A binder for this site has to cover a patch of hydrophobic side chains while accommodating the charged groups around it. The target is an HPt domain-containing protein from Sphingobacteriales, and its helices present phenylalanine, methionine, leucine and proline beside a mostly acidic rim with a few basic residues. All structures and binding effects described here are computed, not measured.

Target sequence: MDNAGFKLDLSYLKDVASGSDEFMIDMIDLFLDQTPAYFEQMEQFITEEDWSKVADIAHKIKPTLAFMGVDSARESMAEIEQNARNLINLETISPAFQLLKEMSVHLYKQLEEVKASLQNPS

Starting binder, a 70-residue minibinder: PSEKIIEKIERLRRVIEELEKQFPGLQEALKKMKNSKDPKKPKEERISDDIKDFIENFEEDKEELLKKLQ

Here is the predicted structure of the unmutated complex.
Amino acid sequence: MDNAGFKLDLSYLKDVASGSDEFMIDMIDLFLDQTPAYFEQMEQFITEEDWSKVADIAHKIKPTLAFMGVDSARESMAEIEQNARNLINLETISPAFQLLKEMSVHLYKQLEEVKASLQNPS
Amino acid sequence: PSEKIIEKIERLRRVIEELEKQFPGLQEALKKMKNSKDPKKPKEERISDDIKDFIENFEEDKEELLKKLQ
Repeated sequence: MDNAGFKLDLSYLKDVASGSDEFMIDMIDLFLDQTPAYFEQMEQFITEEDWSKVADIAHKIKPTLAFMGVDSARESMAEIEQNARNLINLETISPAFQLLKEMSVHLYKQLEEVKASLQNPS
Repeated sequence: PSEKIIEKIERLRRVIEELEKQFPGLQEALKKMKNSKDPKKPKEERISDDIKDFIENFEEDKEELLKKLQ
């Protein structure tokens, strides 16, 4: 368990972008546009105890976290997906989700700063 | 509102096309590592699966948005 919290690492995204600032901006915009809605949907499904849908949405968020280089968050999301899919350890899902939701606020702020830097290079 | 949906679809299309261009190069890098005597890195196989899932998720999102335009 990470005691310092989650750490953003965009080196992988930069490698995939191959020096294309436009691709970086498109990826960041896509993440910022979709991911908050995914987290809201996941929270609603957890509240409804619709574990099948919790697993489905966790599956969607998991690769996004990996792509942005937040491996510990990706692993926590994968555990939620497995638990919801198999109907085990269900009482752990809401606390684990709340930690990821708190992390996501910091991630969004960091991504906005990166996007602004790419748009104002001079 | 339909203009915002169109913009999201176009962004998804651009991202998917670029990722698919980069995906074959990533697969070749993973094959070279699997063929070495390095016993393997589960993390790198996980990354390949994550990229594939990422593309599949975005294609599903694109199709859902297209249905809303109909």

The binder meets the site with two helices. On helix 1, L12, V15, E18 and L19 together cover target F23, M27, L30 and F67, while K8, R11 and R14 face target D26, D29 and D33. On helix 2, I51, F54 and F58 extend the nonpolar surface, flanked by D50 and D61, which form salt bridges with target R74 and K60, respectively. Each round is compared with the parent sequence, the best design up to that point.

Round 1 makes two edits, R14→L and I47→K. Binder R14, on helix 1, forms a salt bridge with target D26, and I47, on helix 2, rests against target Y12. Predicted affinity is lower. The variant cannot be placed reliably on the target, so its contacts are unknown. Removing a charge pair and putting lysine at a nonpolar contact are both plausible costs, and this round cannot separate them.

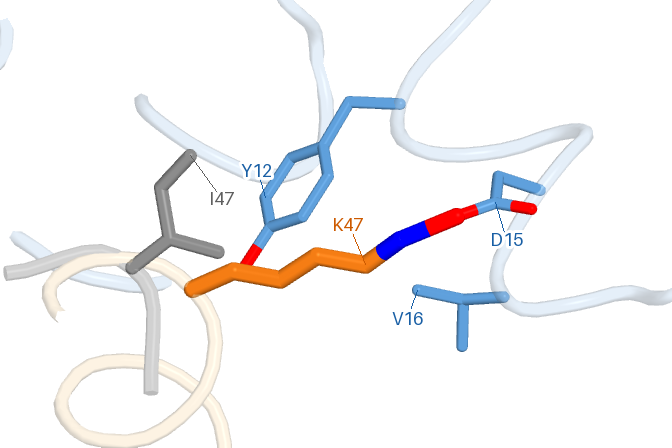
I47→K near target Y12, D15 and V16, with the old side chain in gray, the new one in orange and target residues in blue. Only one of the repeated predictions is pictured each time, with dashes for its possible hydrogen bonds; some don't hold up in repeat predictions, and the text doesn't count them.

Round 2 tries R46→I on helix 2. The arginine pairs with target D71 and E75 but also lies against the like-charged R74. Computed binding stays about level, and the parent sequence stands. I46 makes no lasting contact with the target. The attraction and repulsion felt by the arginine may roughly cancel, leaving little to lose.

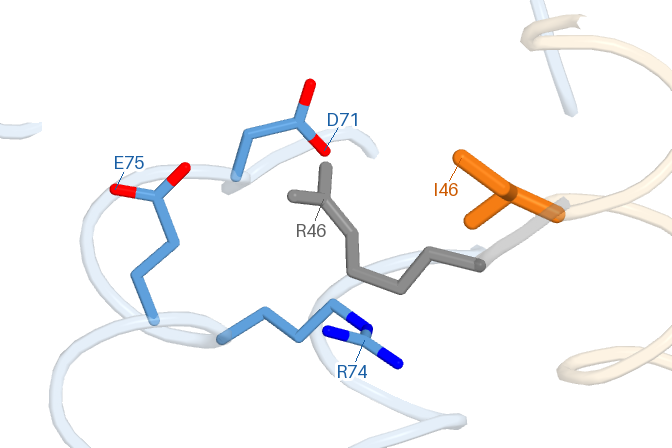
R46→I beside target D71, R74 and E75.

In round 3, E18→T shortens a helix 1 side chain that leans on target F23. The modelled interaction is essentially unchanged, so E18 stays. Threonine touches the same ring, which suggests that this contact does not depend on the glutamate's charge.

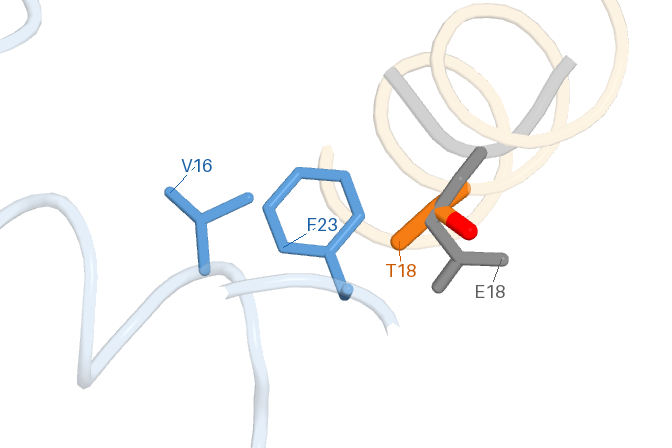
E18→T with target V16 and F23.

Round 4 combines K8→S and F58→S. K8, early in helix 1, makes a salt bridge to target D33, while F58 on helix 2 lies against target L30 and Q34. Computed binding goes down, and both edits are dropped. No dependable bound arrangement emerges. Serine is probably too short to replace either the charge pair or the ring's surface, though either loss could dominate.

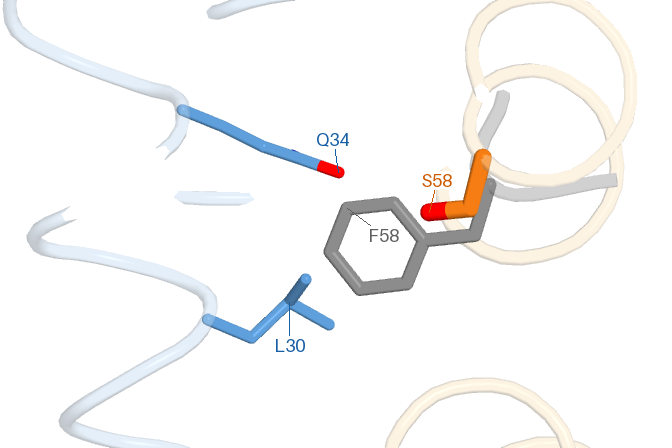
F58→S next to target L30 and Q34.

Round 5 introduces F58→Y and D61→Q on neighbouring turns of helix 2. F58 touches target L30 and Q34, and D61 hydrogen-bonds to target Q34 and Y38 and pairs with K60. The modelled interaction gets stronger, and both edits enter the parent sequence.

Y58 keeps the ring's contacts and adds a hydrogen bond to Q34. Q61 also bonds to Q34 but gives up the links to Y38 and K60. Elsewhere, binder R11 gains salt bridges to target D26 and D29, binder V15 reaches target F23, and binder N57 loses its bond to the target K60 backbone. The benefit may come from better polar pairing around Q34 or a small resettling of helix 1, and neither edit can be credited alone.

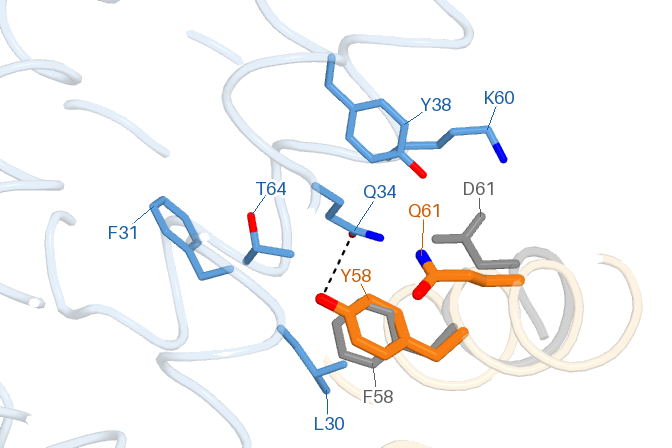
F58→Y and D61→Q among target L30, Q34, Y38 and K60.

Round 6 pairs R46→I with I47→A. In this parent sequence, R46 contacts target E75 and R74, and I47 touches target Y12. Predicted affinity hardly moves, and neither edit is kept. I46 only grazes R74, and A47 has no stable partner. The Y12 contact looks dispensable, so its loss alone is unlikely to explain round 1.

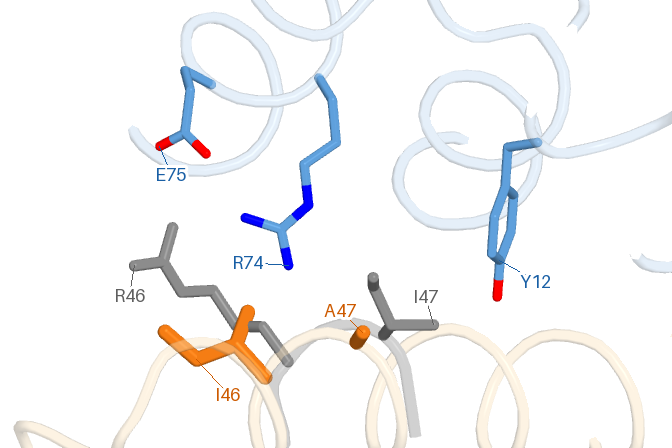
R46→I and I47→A with target Y12, R74 and E75.

The edit in round 7 is P24→E, at a helix 1 position with no persistent target contact. Predicted affinity is higher, and E24 is carried forward. The glutamate does not engage the target either. Binder Q22 gains a hydrogen bond to the target V16 backbone and Q61 gains one to target Y38, while L19 loses target F23 and Y58 loses target Q34. Proline lacks the backbone NH that a helix uses for hydrogen bonding, so replacing it may let this stretch settle better. The mixed contact changes do not explain the gain by themselves.

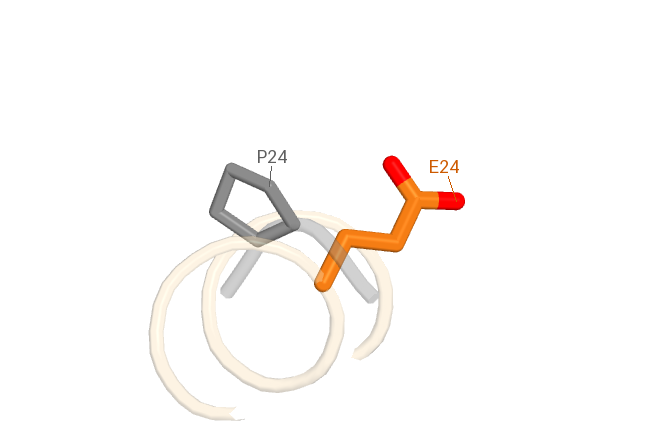
P24→E on the binder, with no target residue near enough to draw.

Round 8 makes R11→H and I51→D. R11 lies across target D26, D29 and L30, forming salt bridges with the aspartates, and I51 on helix 2 sits against target F67. Computed binding goes down sharply, and the edits are discarded. The variant has no trustworthy placement on the target. Burying a carboxylate against a phenyl ring is likely to be costly, and the shorter, mostly neutral histidine would be a poor partner for the acids. Both may contribute.

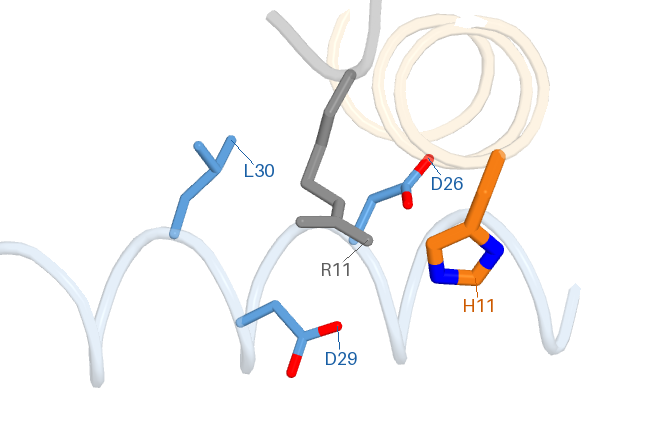
R11→H, laid onto the parent sequence's pose, with target D26, D29 and L30.

Round 9 tests L65→N, late in helix 2, where the leucine makes no regular contact with the target. The modelled interaction gets much weaker, so L65 stays. N65 is also off the interface, yet binder K8 and R11 lose their salt bridges to target D33 and D29, and Q22 loses its backbone bond to target V16. Binder Q61 gains a bond to target Q34. Leucine probably helps hold the binder's helices together, and a polar residue with low helix propensity could disturb the whole binding face.

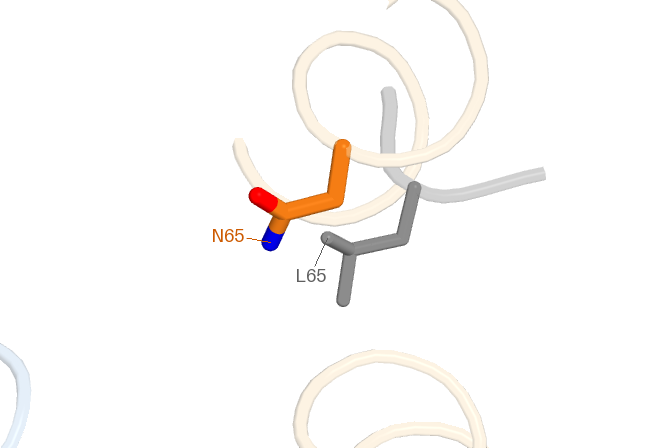
L65→N, with no target residue within drawing distance.

In round 10, N57→T alters a helix 2 residue that rests on target K60. There is no appreciable change in predicted affinity, and the edit is set aside. Threonine keeps the K60 contact, and binder D53 now touches target H59. One small neutral polar side chain seems to serve about as well as the other.

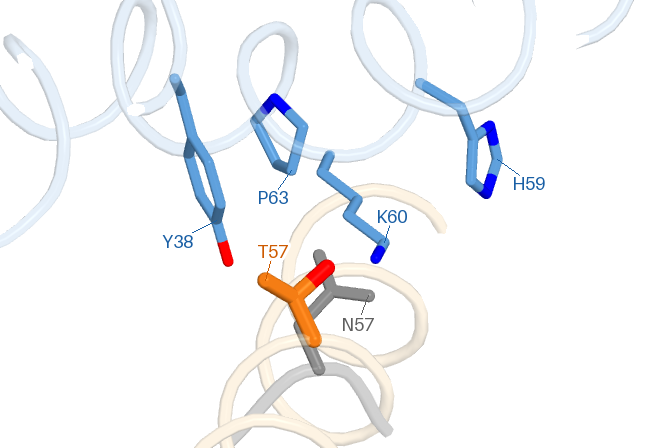
N57→T among target Y38, H59, K60 and P63.

Round 11 edits the same residue, still lying against target K60, with N57→D. Computed binding goes up, and D57 joins the parent sequence. The aspartate retains K60 and both touches and hydrogen-bonds to target Y38, while binder K8 picks up target L30. A carboxylate is a good acceptor for a tyrosine hydroxyl, and the nearby lysine may favor its charge. That would explain why neutral threonine brings no such gain.

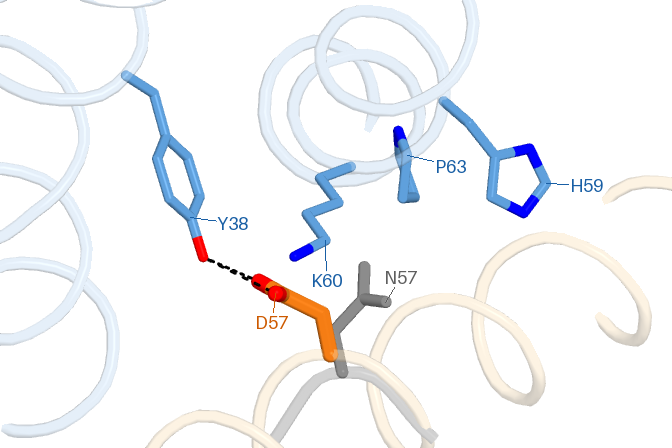
N57→D among target Y38, H59, K60 and P63.

Round 12 makes F54→L in the middle of the interface, where the binder's ring contacts target M27, P63, T64 and F67. Predicted affinity is higher, and the leucine is kept. L54 touches only P63 and F67. Binder Q61 regains a hydrogen bond to target Q34 while packing less against it, and the packing of K8 on target L30 and of D57 on target Y38 lapses. The contacts offer no clear explanation, though a smaller hydrophobic residue may fit with less strain.

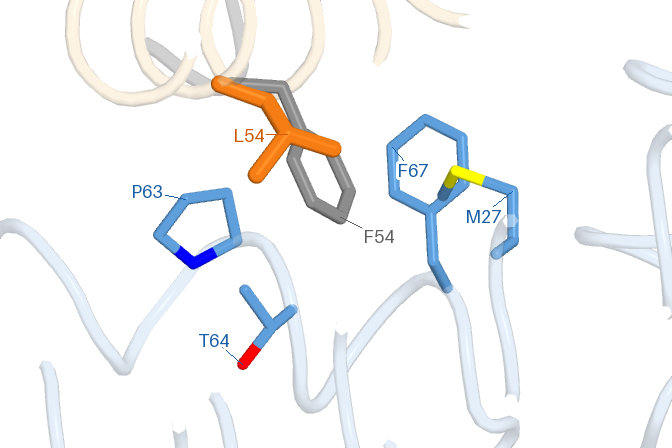
F54→L facing target M27, P63, T64 and F67.

Round 13 tries L26→T at a helix 1 position that does not engage the target. The modelled interaction holds about steady, and the parent sequence keeps L26. T26 likewise has no target partner, and binder L19 slips away from target F23 at no evident cost.

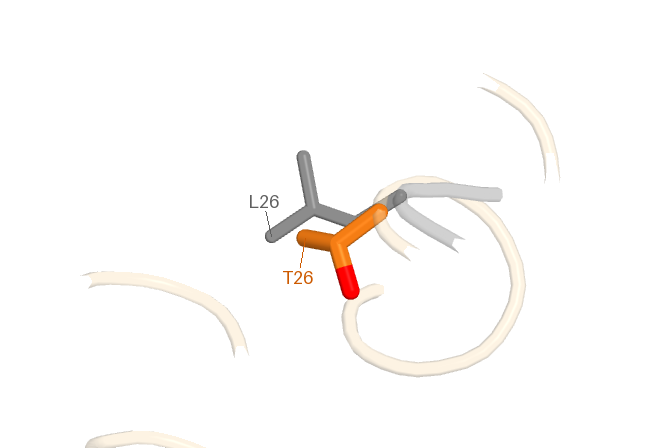
L26→T, with no target residue close enough to show.

In round 14, L66→K replaces a helix 2 leucine that has no sustained target contact. Computed binding is about the same, and the edit is not adopted. K66 also stays clear of the target. The contrast with round 9 suggests that position 66 matters less to the fold than position 65, although lysine also suits a helix better than asparagine does.

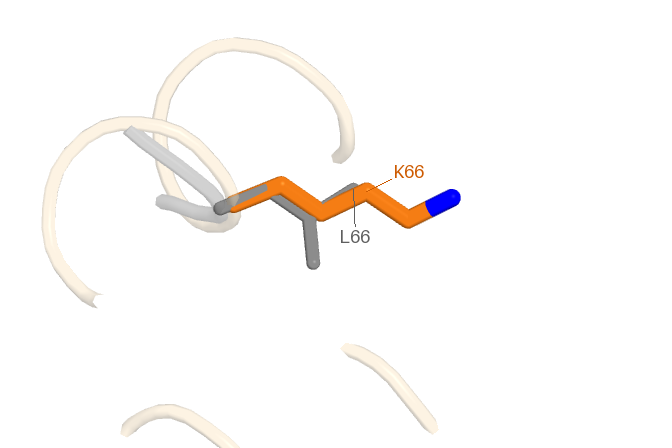
L66→K, with no target residue near enough to appear.

Round 15 makes R11→K, where arginine lies along target D26, D29 and L30 and pairs with both acids. Predicted affinity is comparable, so R11 remains. Lysine covers the same residues and keeps the salt bridge to D29, though not the one to D26. A long, positively charged side chain appears sufficient here.

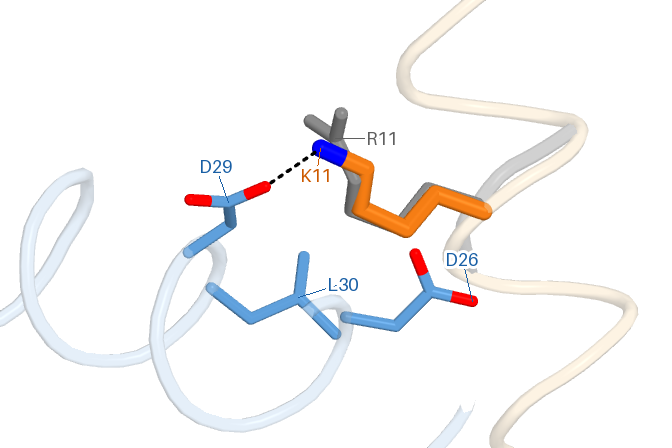
R11→K alongside target D26, D29 and L30.

Round 16 brings L19→Y, at a helix 1 leucine touching target F23 and F67. The modelled interaction gets weaker, and the leucine is retained. Tyrosine keeps F67 and trades F23 for target V16 and M27, while binder Q22 loses its hydrogen bond to the V16 backbone. The larger ring may crowd this corner or bury its hydroxyl without a partner.

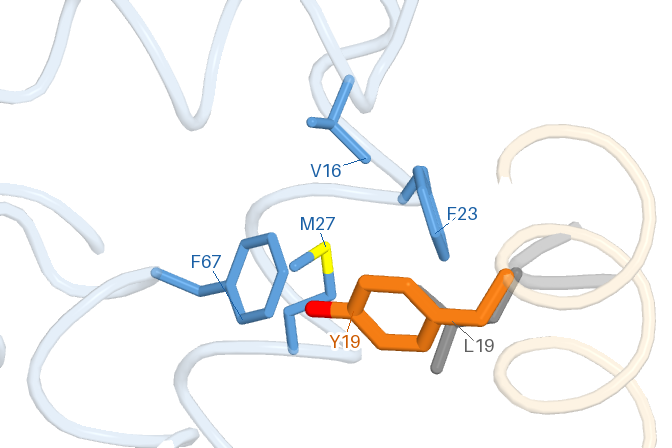
L19→Y amid target V16, F23, M27 and F67.

Round 17 combines E18→I, Q22→R and I51→T. E18 leans on target F23, Q22 touches target V16 and hydrogen-bonds to its backbone and to S18, and I51 contacts target F67. Computed binding goes up, and all three edits pass into the parent sequence.

I18 stays on F23 and T51 on F67. R22 still touches V16 but exchanges the hydrogen bonds for a salt bridge with target D15. Binder R14 gains contact with target E22, and L19 loses target F23. The new charge pair and a more hydrophobic partner for F23 are both plausible causes, but no edit is isolated. Threonine, which is neutral and branched like isoleucine, may simply be tolerated.

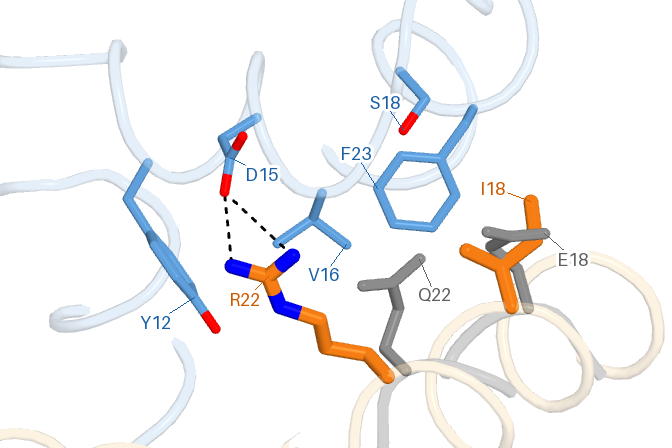
Q22→R and E18→I with target Y12, D15, V16, S18 and F23.

Round 18 applies R46→I to this new parent sequence, in which the arginine pairs with target D71 and E75 next to R74. Predicted affinity shows no real shift, and R46 stays. Isoleucine just brushes R74, again consistent with offsetting charge effects on the arginine.

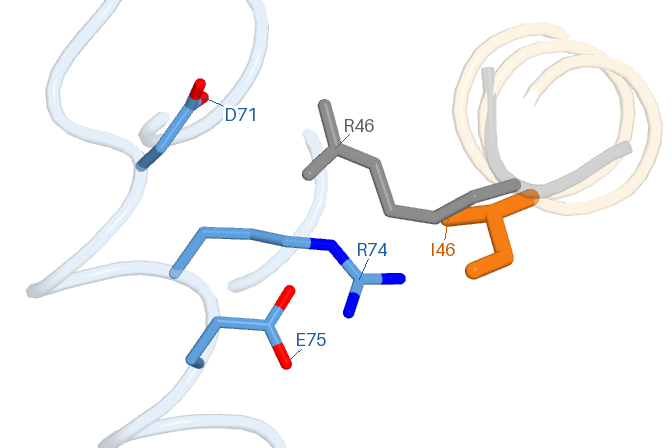
R46→I near target D71, R74 and E75.

Round 19 joins I16→L to R46→I. Binder I16, on helix 1, has no consistent target contact, and R46 still sits among target D71, R74 and E75. The modelled interaction is much as before, and neither edit is taken up. L16 remains off the interface and I46 only skims R74. Since R46→I alone is neutral, the conservative edit at position 16 probably is too.

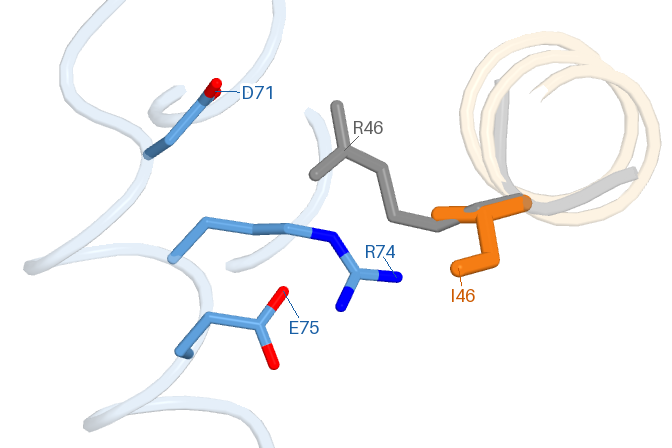
R46→I shown with target D71, R74 and E75.

The best design overall is the one from round 17. It carries E18→I, Q22→R, P24→E, I51→T, F54→L, N57→D, F58→Y and D61→Q, and its predicted affinity is far higher than that of the starting binder, with a confidently modelled interface.

Final sequence: PSEKIIEKIERLRRVIEILEKRFEGLQEALKKMKNSKDPKKPKEERISDDTKDLIEDYEEQKEELLKKLQ

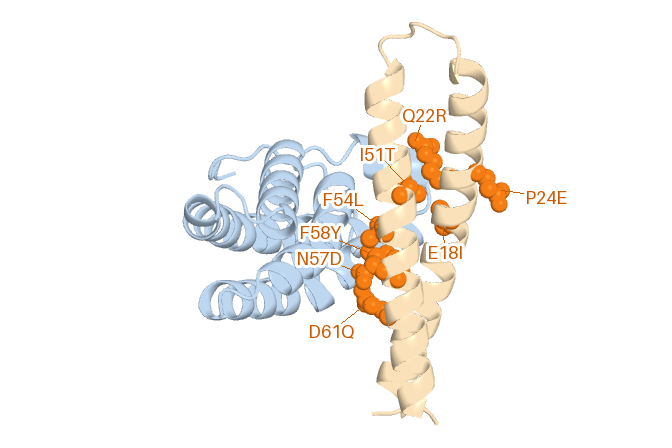
The whole final complex, with the target in pale blue, the binder in pale orange and side chains that differ from the start as orange spheres.

For this target, the predictions favor a nonpolar centre built from medium-sized side chains. Binder L12, V15, I18, L19 and L54 cover target F23, M27, L30, P63 and F67, helped by T51 on F67 and an aromatic residue at 58 on L30. Leucine does better than the aromatic alternative at both 19 and 54. Around that centre, the favored design sets positive side chains at 8, 11, 14 and 22 against target D33, D29, D26, E22 and D15. Its other helix offers D50 and E60 to target R74 and K60, with aspartate at 57 and glutamine at 61 supplying hydrogen bonds around target Y38 and Q34. The choices at 18, 22, 51, 58 and 61 rest on combined edits and are less certain, while the contacts of 46 and 47 appear expendable.

Away from the interface, the predictions favor glutamate over proline at 24 and strongly favor leucine over asparagine at 65, probably because the helices must hold the binding face in shape. They argue against tyrosine at 19 and, more tentatively because the edits come in pairs, against removing positive charges from helix 1, shrinking 58 to serine, or placing lysine at 47 or a carboxylate at 51 beside the target's aromatic rings.